Scientist: The target is a Pyricularia protein containing a 4'-phosphopantetheinyl transferase domain: MPGATAAAAMTLRRQFCFPLSLGTDICNIPRIRRILDGPQRDRFIRRVLLPEERGRVYNYLNTTPGQVSRTAVASDVELGRRKASEFLAGRFAAKEAVIKAHPHLRISFEDITIAPRQPDPKEAGNAAVNAGGGGSGGGPPVALIRHIEDGREVVQEALVSISHDADYSTAVCMGMTDGDGRN

The starting nanobody, numbered sequentially rather than by an antibody scheme, is: QVQLQESGGGLVQTGGSLRLSCKASGRTSSLKTMAWSRQAPGKQREFVASILLKYGVTYYSGSVKGRFTVSRDNAKETVYLQMNDLKPEDSAVYYCAAAPEIYLVGDGLPGAYWGRGTQVTVSS

Backbone model:
Amino acid sequence: MPGATAAAAMTLRRQFCFPLSLGTDICNIPRIRRILDGPQRDRFIRRVLLPEERGRVYNYLNTTPGQVSRTAVASDVELGRRKASEFLAGRFAAKEAVIKAHPHLRISFEDITIAPRQPDPKEAGNAAVNAGGGGSGGGPPVALIRHIEDGREVVQEALVSISHDADYSTAVCMGMTDGDGRN
Amino acid sequence: QVQLQESGGGLVQTGGSLRLSCKASGRTSSLKTMAWSRQAPGKQREFVASILLKYGVTYYSGSVKGRFTVSRDNAKETVYLQMNDLKPEDSAVYYCAAAPEIYLVGDGLPGAYWGRGTQVTVSS
């Protein structure tokens, strides 16, 4: 009786009843490498990474914030720069994917922590350890997203997967849609 | 039905250290956040530090960052607050809090369980 279209036949047939949203991003690793080799290195690292994530990049680069590369170990320079570039490109892609998956939130990189899905047993006594991208701690990493809800600062979970191949890092984020929000 | 018991407070000189403990008991399996807050006489209670129990991720207020460290002992359902380089302005009653339903970063733990607090006094 209702002059309903197929869309108004509100059965489960064609409705995409999926309470999750997706975001994806791809990042060019050589572009990140050039930034790390240039004068904007430390500013870019601060923009993309939380303080607790930065140590890993500087360890790969064998330097400290504000210093030009101090090591004379030329044989390790290329490996370290490749690892740093891949890590940073992966985290950049992951955080961009998180933002894209949560258009209903006003978040930036500083609101996003990439953490292992479950802490590695050897990390159980060491709080605040963030594992690197992908696979550590028994599964894909998670994003912990800091934002304001009802006047309170809360953290929301989202799943993230990060992959690297040749010149690219890519990430996918799966998070809860705003329309399926918790009452 | 969660009970929180703080311990480790006391009197310490400026520059000194203390370690507070908070042991959770009862129905602790649903807890997502444990946190420390403090209240000095005549002031509002303020956030100090928190830890997301599933992930081990910690958050700190700006006034204590770099000096205080939160950690946990998974086997004993205990969270610690290591306080180094203590200053007179750190003097307060320190409260442990736990939240069963939400990952919280700062103040405002609705539905949270609170301990009775432990006094920390930092002398000049």

Colleague: Every structure and outcome here is a computed prediction, not an experimental measurement.

Scientist: What does I102L/Y103S/D107Q do in the binder's CDR3?

Colleague: It is predicted to be beneficial and becomes the incumbent. L102 takes over from Y103, pairing backbones with target V155 and packing against V155 and E157. S103 rests on target V154, Q107 grazes R152, and binder L104 gains a backbone hydrogen bond with E153. The loop seems to shift register along the target strand, though no single change can be credited.

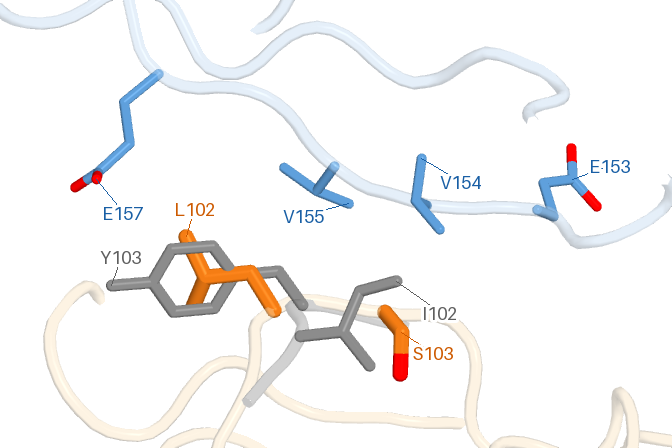
Y103S and I102L beside target E153, V154, V155 and E157, with old side chains gray, new ones orange and target residues blue. These views use one predicted model apiece and draw its polar contacts as dashes; a bond that most other predictions lack is treated as absent in the text.

Scientist: And E101K/L102M/L104M on that background?

Colleague: A predicted loss. Position 101 trades a salt bridge with target R152 for one with E149, and binder K54 gains one with E157. Both methionines keep the leucines' packing, but M104 loses the backbone bond to E153, and binder V57 leaves T113. Looser strand pairing may outweigh the new charge pairs.

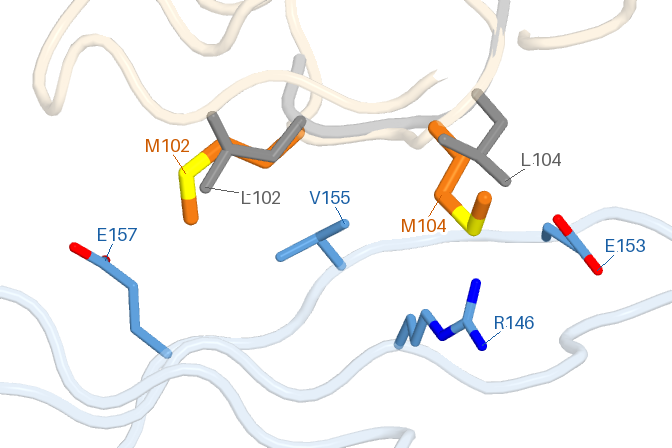
L102M and L104M with target R146, E153, V155 and E157.

Scientist: How about Y55R in CDR2, with L109Y in CDR3?

Colleague: That mutant is expected to be a far weaker binder, with no reliable placement. Y55 packs against target V142, L144 and E157 and hydrogen bonds to E157, while L109 lies against R152. Arginine could pair with the glutamate but probably replaces the ring's packing poorly. Either change could be responsible.

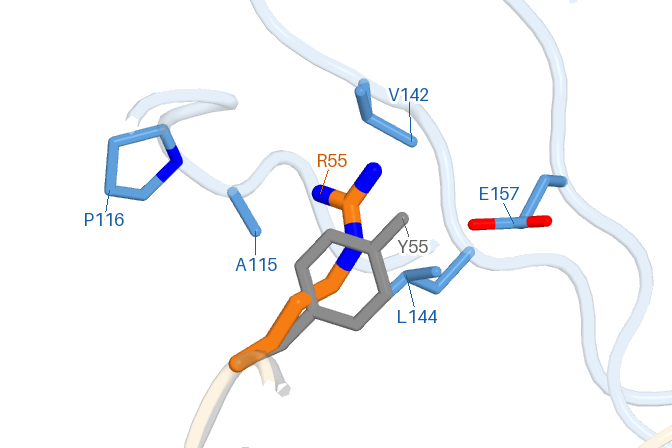
Y55R overlaid on the incumbent's pose, near target V142, L144 and E157.

Scientist: What about K54R/S103T?

Colleague: It is predicted to be neutral, so the incumbent stays. The pose shifts, and T103 hydrogen bonds to the backbone of target E153, where serine packed on V154. K54 had no stable partner, whereas R54 comes near the like-charged target R117. These effects may cancel.

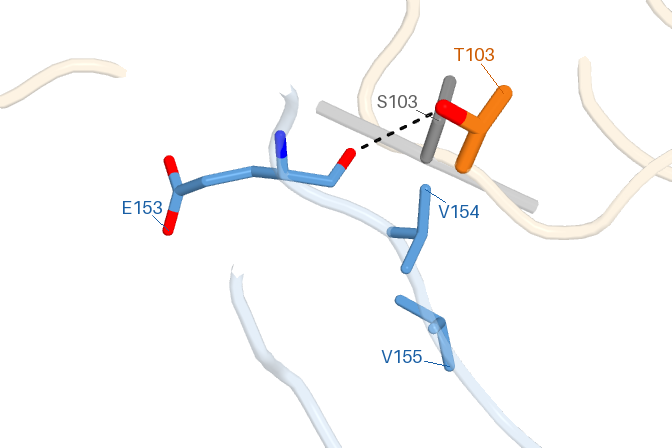
S103T beside target E153, V154 and V155.

Scientist: Suppose we take Y59L/L102Y?

Colleague: The prediction is a large loss, and the binder has no convincing position. Y59, in CDR2, normally lies against target R146 and V155, and L102 meets V155 too. Shrinking one while enlarging the other may spoil the fit around that valine.

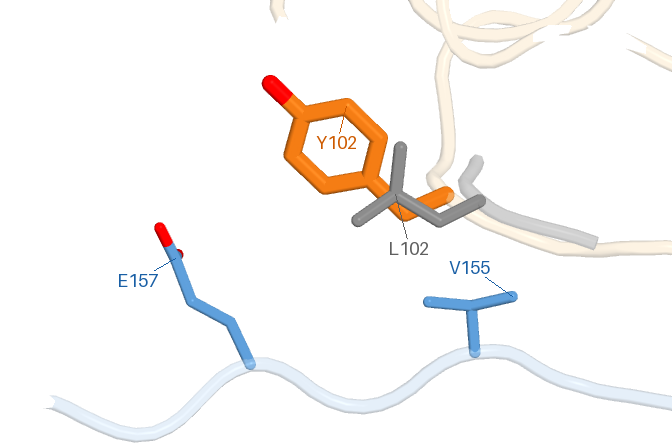
L102Y with target V155 and E157.

Scientist: And L52T/Y59R, both in CDR2?

Colleague: They are predicted to be strongly deleterious, leaving the docking uncertain. Both original residues pack on target V155. Threonine offers less hydrophobic surface, and arginine would bring a positive charge near target R146, so either could hurt.

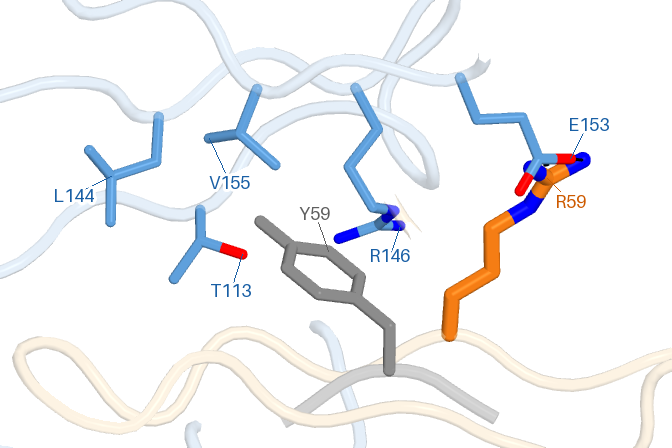
Y59R near target L144, R146 and V155.

Scientist: How does L53V/Y59A/L102I fare?

Colleague: Much weaker binding is expected, without a dependable pose. Binder L53 has no lasting contact to lose. Alanine removes the ring covering target R146 and V155, and isoleucine branches right beside the backbone that pairs with V155. I suspect those changes, but neither is isolated.

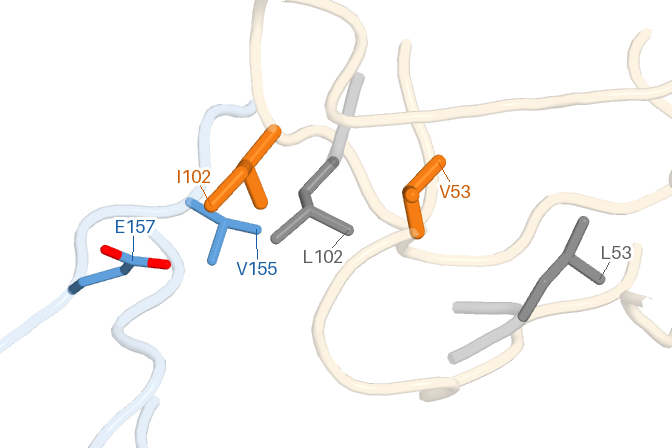
L102I and L53V with target V155 and E157.

Scientist: What happens with Y55N/Y59L/L104R?

Colleague: A large predicted loss, with no trustworthy complex. Both tyrosines go, and with them the aromatic cover for target V142, L144 and V155. L104 packs on target R146 and E153, where an arginine might be repelled by the first even if attracted to the second.

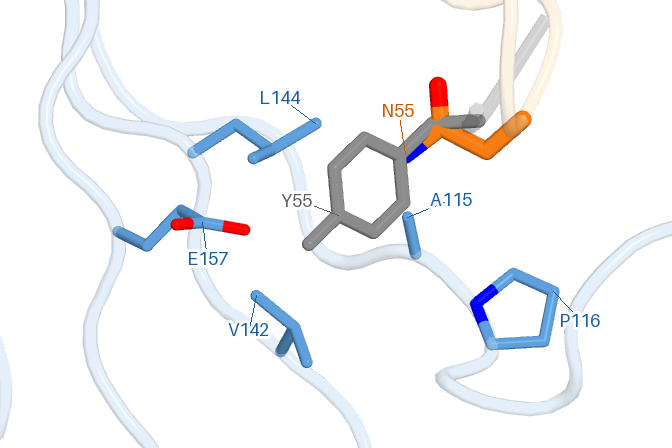
Y55N superimposed on the incumbent's pose, near target V142, L144 and E157.

Scientist: What if Y55R comes with S103H?

Colleague: This is also predicted to be strongly deleterious, and no clear binding mode emerges. Histidine may crowd target V154, where serine sits. But Y55R has now lost with different partners, which points toward the tyrosine's packing on V142 and L144.

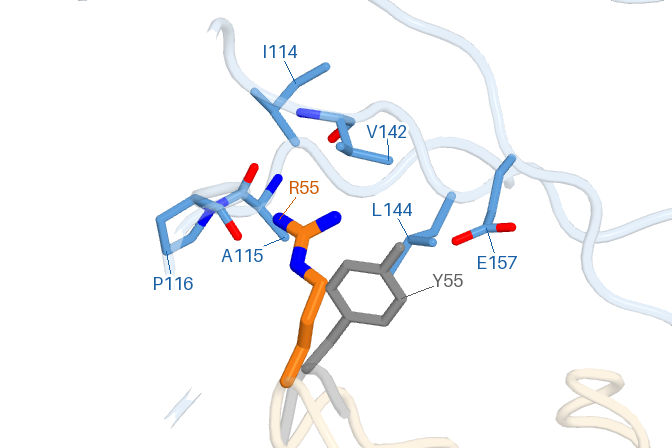
Y55R laid onto the incumbent's pose, beside target A115, V142, L144 and E157.

Scientist: And K54L/Y55I?

Colleague: Expect a far weaker binder, which the prediction cannot place. Binder K54 has no persistent contact, so suspicion falls on 55. Isoleucine is hydrophobic but lacks both the flat ring and the hydroxyl for target E157, suggesting that a greasy side chain alone is insufficient.

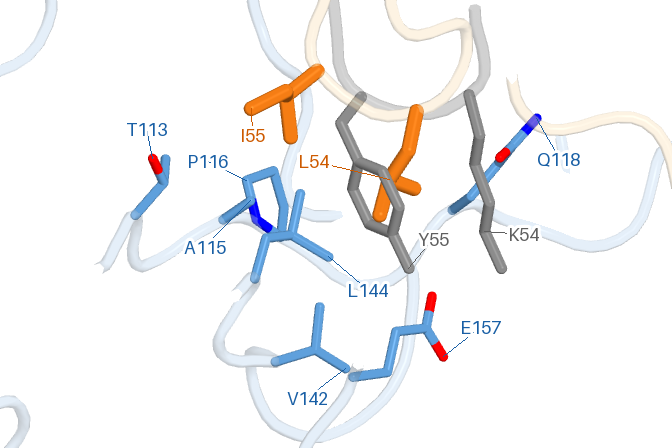
Y55I and K54L near target Q118, V142, L144 and E157.

Scientist: What does L52M/Y59F give?

Colleague: A large predicted loss. F59 still packs on target R146 and V155, but M52 only brushes L144 and V155, where leucine packed on V155. Binder L104 gains contact with V155, yet L102 and L104 lose their backbone bonds to the strand, and P110 leaves R152. Small changes in CDR2 apparently can unsettle CDR3.

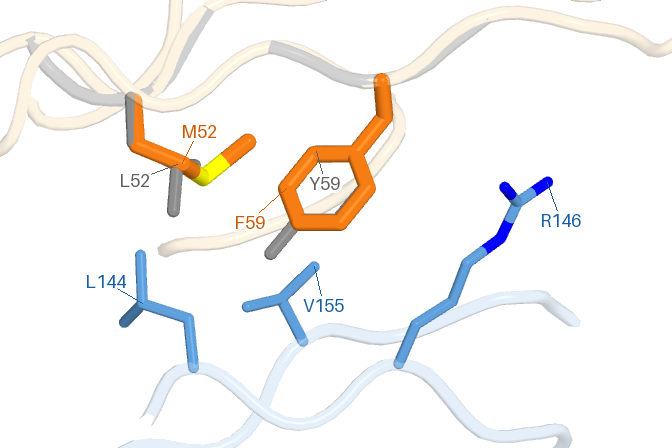
Y59F and L52M near target L144, R146 and V155, with the old binder laid onto the new pose.

Scientist: How about L53Y/V57D/L104T?

Colleague: It is predicted to be very deleterious, with the binder's location unresolved. V57 sits on target T113 and L144, where burying aspartate's charge would probably be costly. Threonine also makes the contact with target R146 and E153 more polar, while Y53 adds bulk at a position without a steady partner.

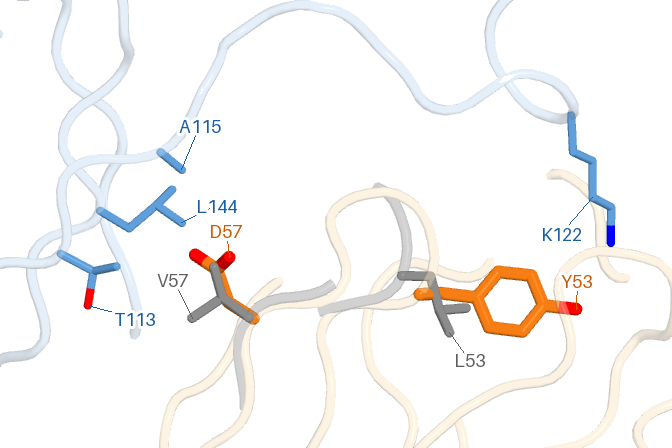
V57D and L53Y overlaid on the incumbent's pose, near target T113, A115 and L144.

Scientist: And K54E/L104V?

Colleague: That mutant is expected to be a weaker binder. V104 keeps leucine's contacts, but E54 approaches target E157, negative against negative. The pose moves, binder Y55 picks up A115, and L102 loses its backbone bond with V155. Repulsion is a plausible cause.

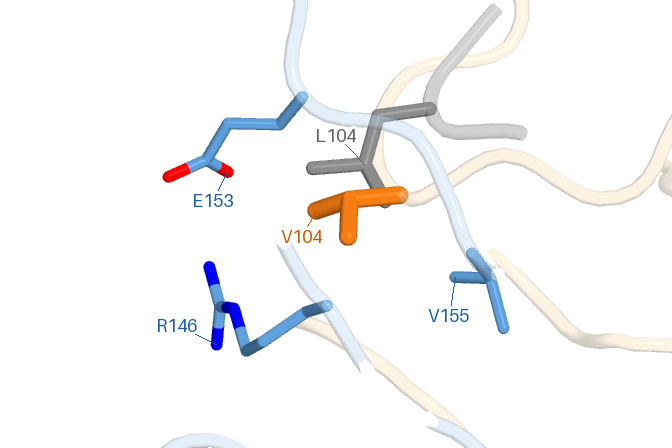
L104V with target R146, E153 and V155.

Scientist: What about T58A/L104V?

Colleague: A predicted gain, and the new incumbent. Neither threonine nor alanine at 58 holds onto the target, and V104 preserves the packing on R146 and E153 and the backbone bond with E153. The contacts don't explain the gain, although valine generally suits strand conformations. This does make K54E the likelier culprit in the previous mutant.

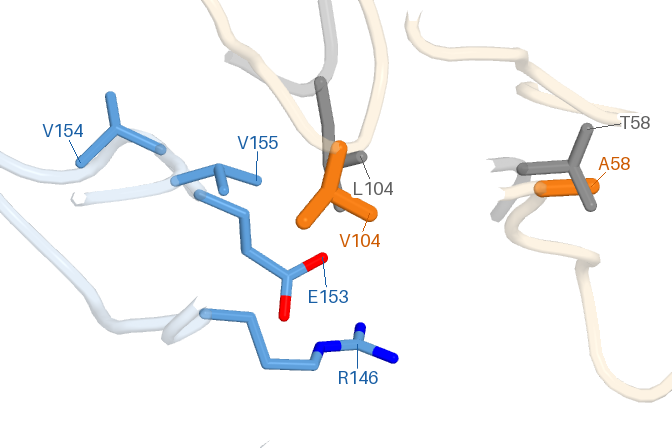
L104V and T58A with target R146, E153, V154 and V155.

Scientist: Building on that, what does E101R/G106S do?

Colleague: It is predicted to be beneficial and is carried forward. E101 has no stable partner in this background, whereas R101 forms a salt bridge with target E149 and packs on V154. Position 106 has no steady contact either way. Arginine probably helps, but lysine also reached E149 in a losing mutant, so that bridge alone guarantees nothing.

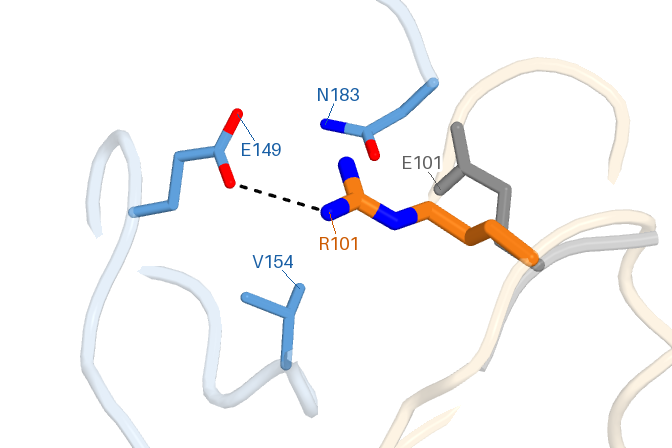
E101R near target E149 and V154.

Scientist: And A99L/P100A/G108P, all in CDR3?

Colleague: Weaker binding is predicted. Positions 99 and 100 have no regular target contact before or after. P108 loses glycine's backbone hydrogen bond to target R152, and binder R101 comes off V154. Moving a rigid proline from one place to another may reshape the loop.

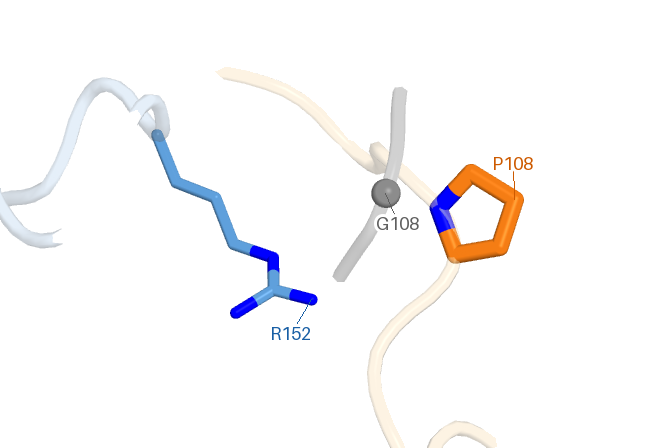
G108P beside target R152.

Scientist: How does V104T/P110L turn out?

Colleague: As a large predicted loss. T104 still packs on target R146, but exchanges its packing and backbone pairing with E153 for other hydrogen bonds to that residue. L110, like proline, merely skims R152. Binder R101 loses both E149 and V154, so the new polar contacts, or the missing proline, may pull the loop out of place.

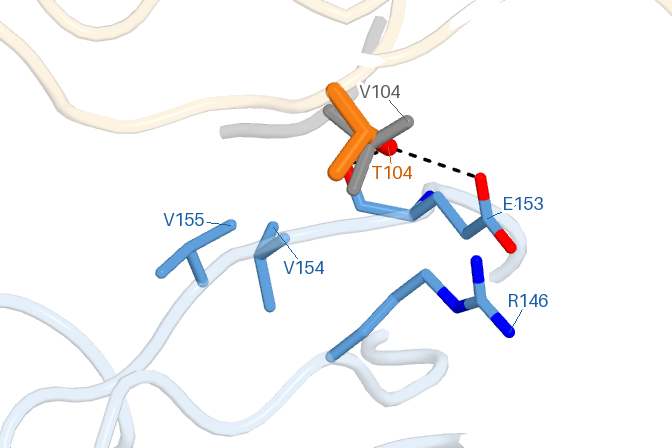
V104T with target R146, E153, V154 and V155.

Scientist: Which design is best overall?

Colleague: The one carrying T58A/E101R/I102L/Y103S/L104V/G106S/D107Q. It is expected to be a much stronger binder than the start, and its interface is confidently predicted: QVQLQESGGGLVQTGGSLRLSCKASGRTSSLKTMAWSRQAPGKQREFVASILLKYGVAYYSGSVKGRFTVSRDNAKETVYLQMNDLKPEDSAVYYCAAAPRLSVVSQGLPGAYWGRGTQVTVSS

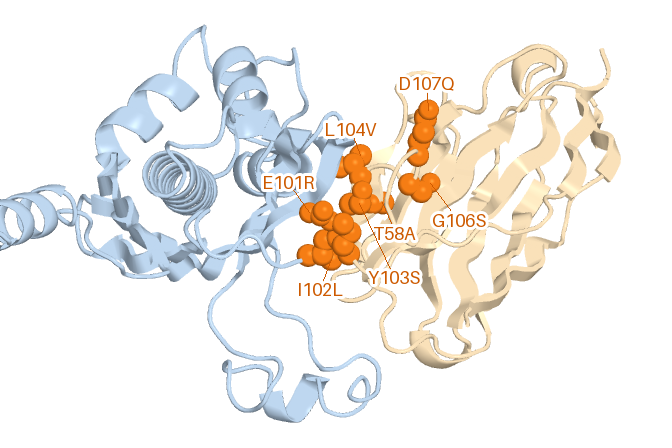
The final complex, with the target pale blue, the binder pale orange and side chains that differ from the start as orange spheres.

Scientist: So what does this target want from a binder?

Colleague: The predictions favor a CDR3 that pairs backbones with the target's strand, L102 with V155, and V104 and V105 with E153. They favor leucine at 102, a small polar residue at 103 and a compact hydrophobic one at 104. Arginine at 101 reaches target E149 and V154, and glycine at 108 bonds to R152 through its backbone.

In CDR2, they favor Y55 over target V142 and L144 with a hydrogen bond to E157, Y59 against R146 and V155, and aliphatic L52 and V57 around L144. Every mutant replacing either tyrosine is a large predicted loss, though always with other changes present. The predictions also argue against a negative charge at 54 or 57, a polar residue at 104, and changes that disturb the strand pairing, even when they add a salt bridge.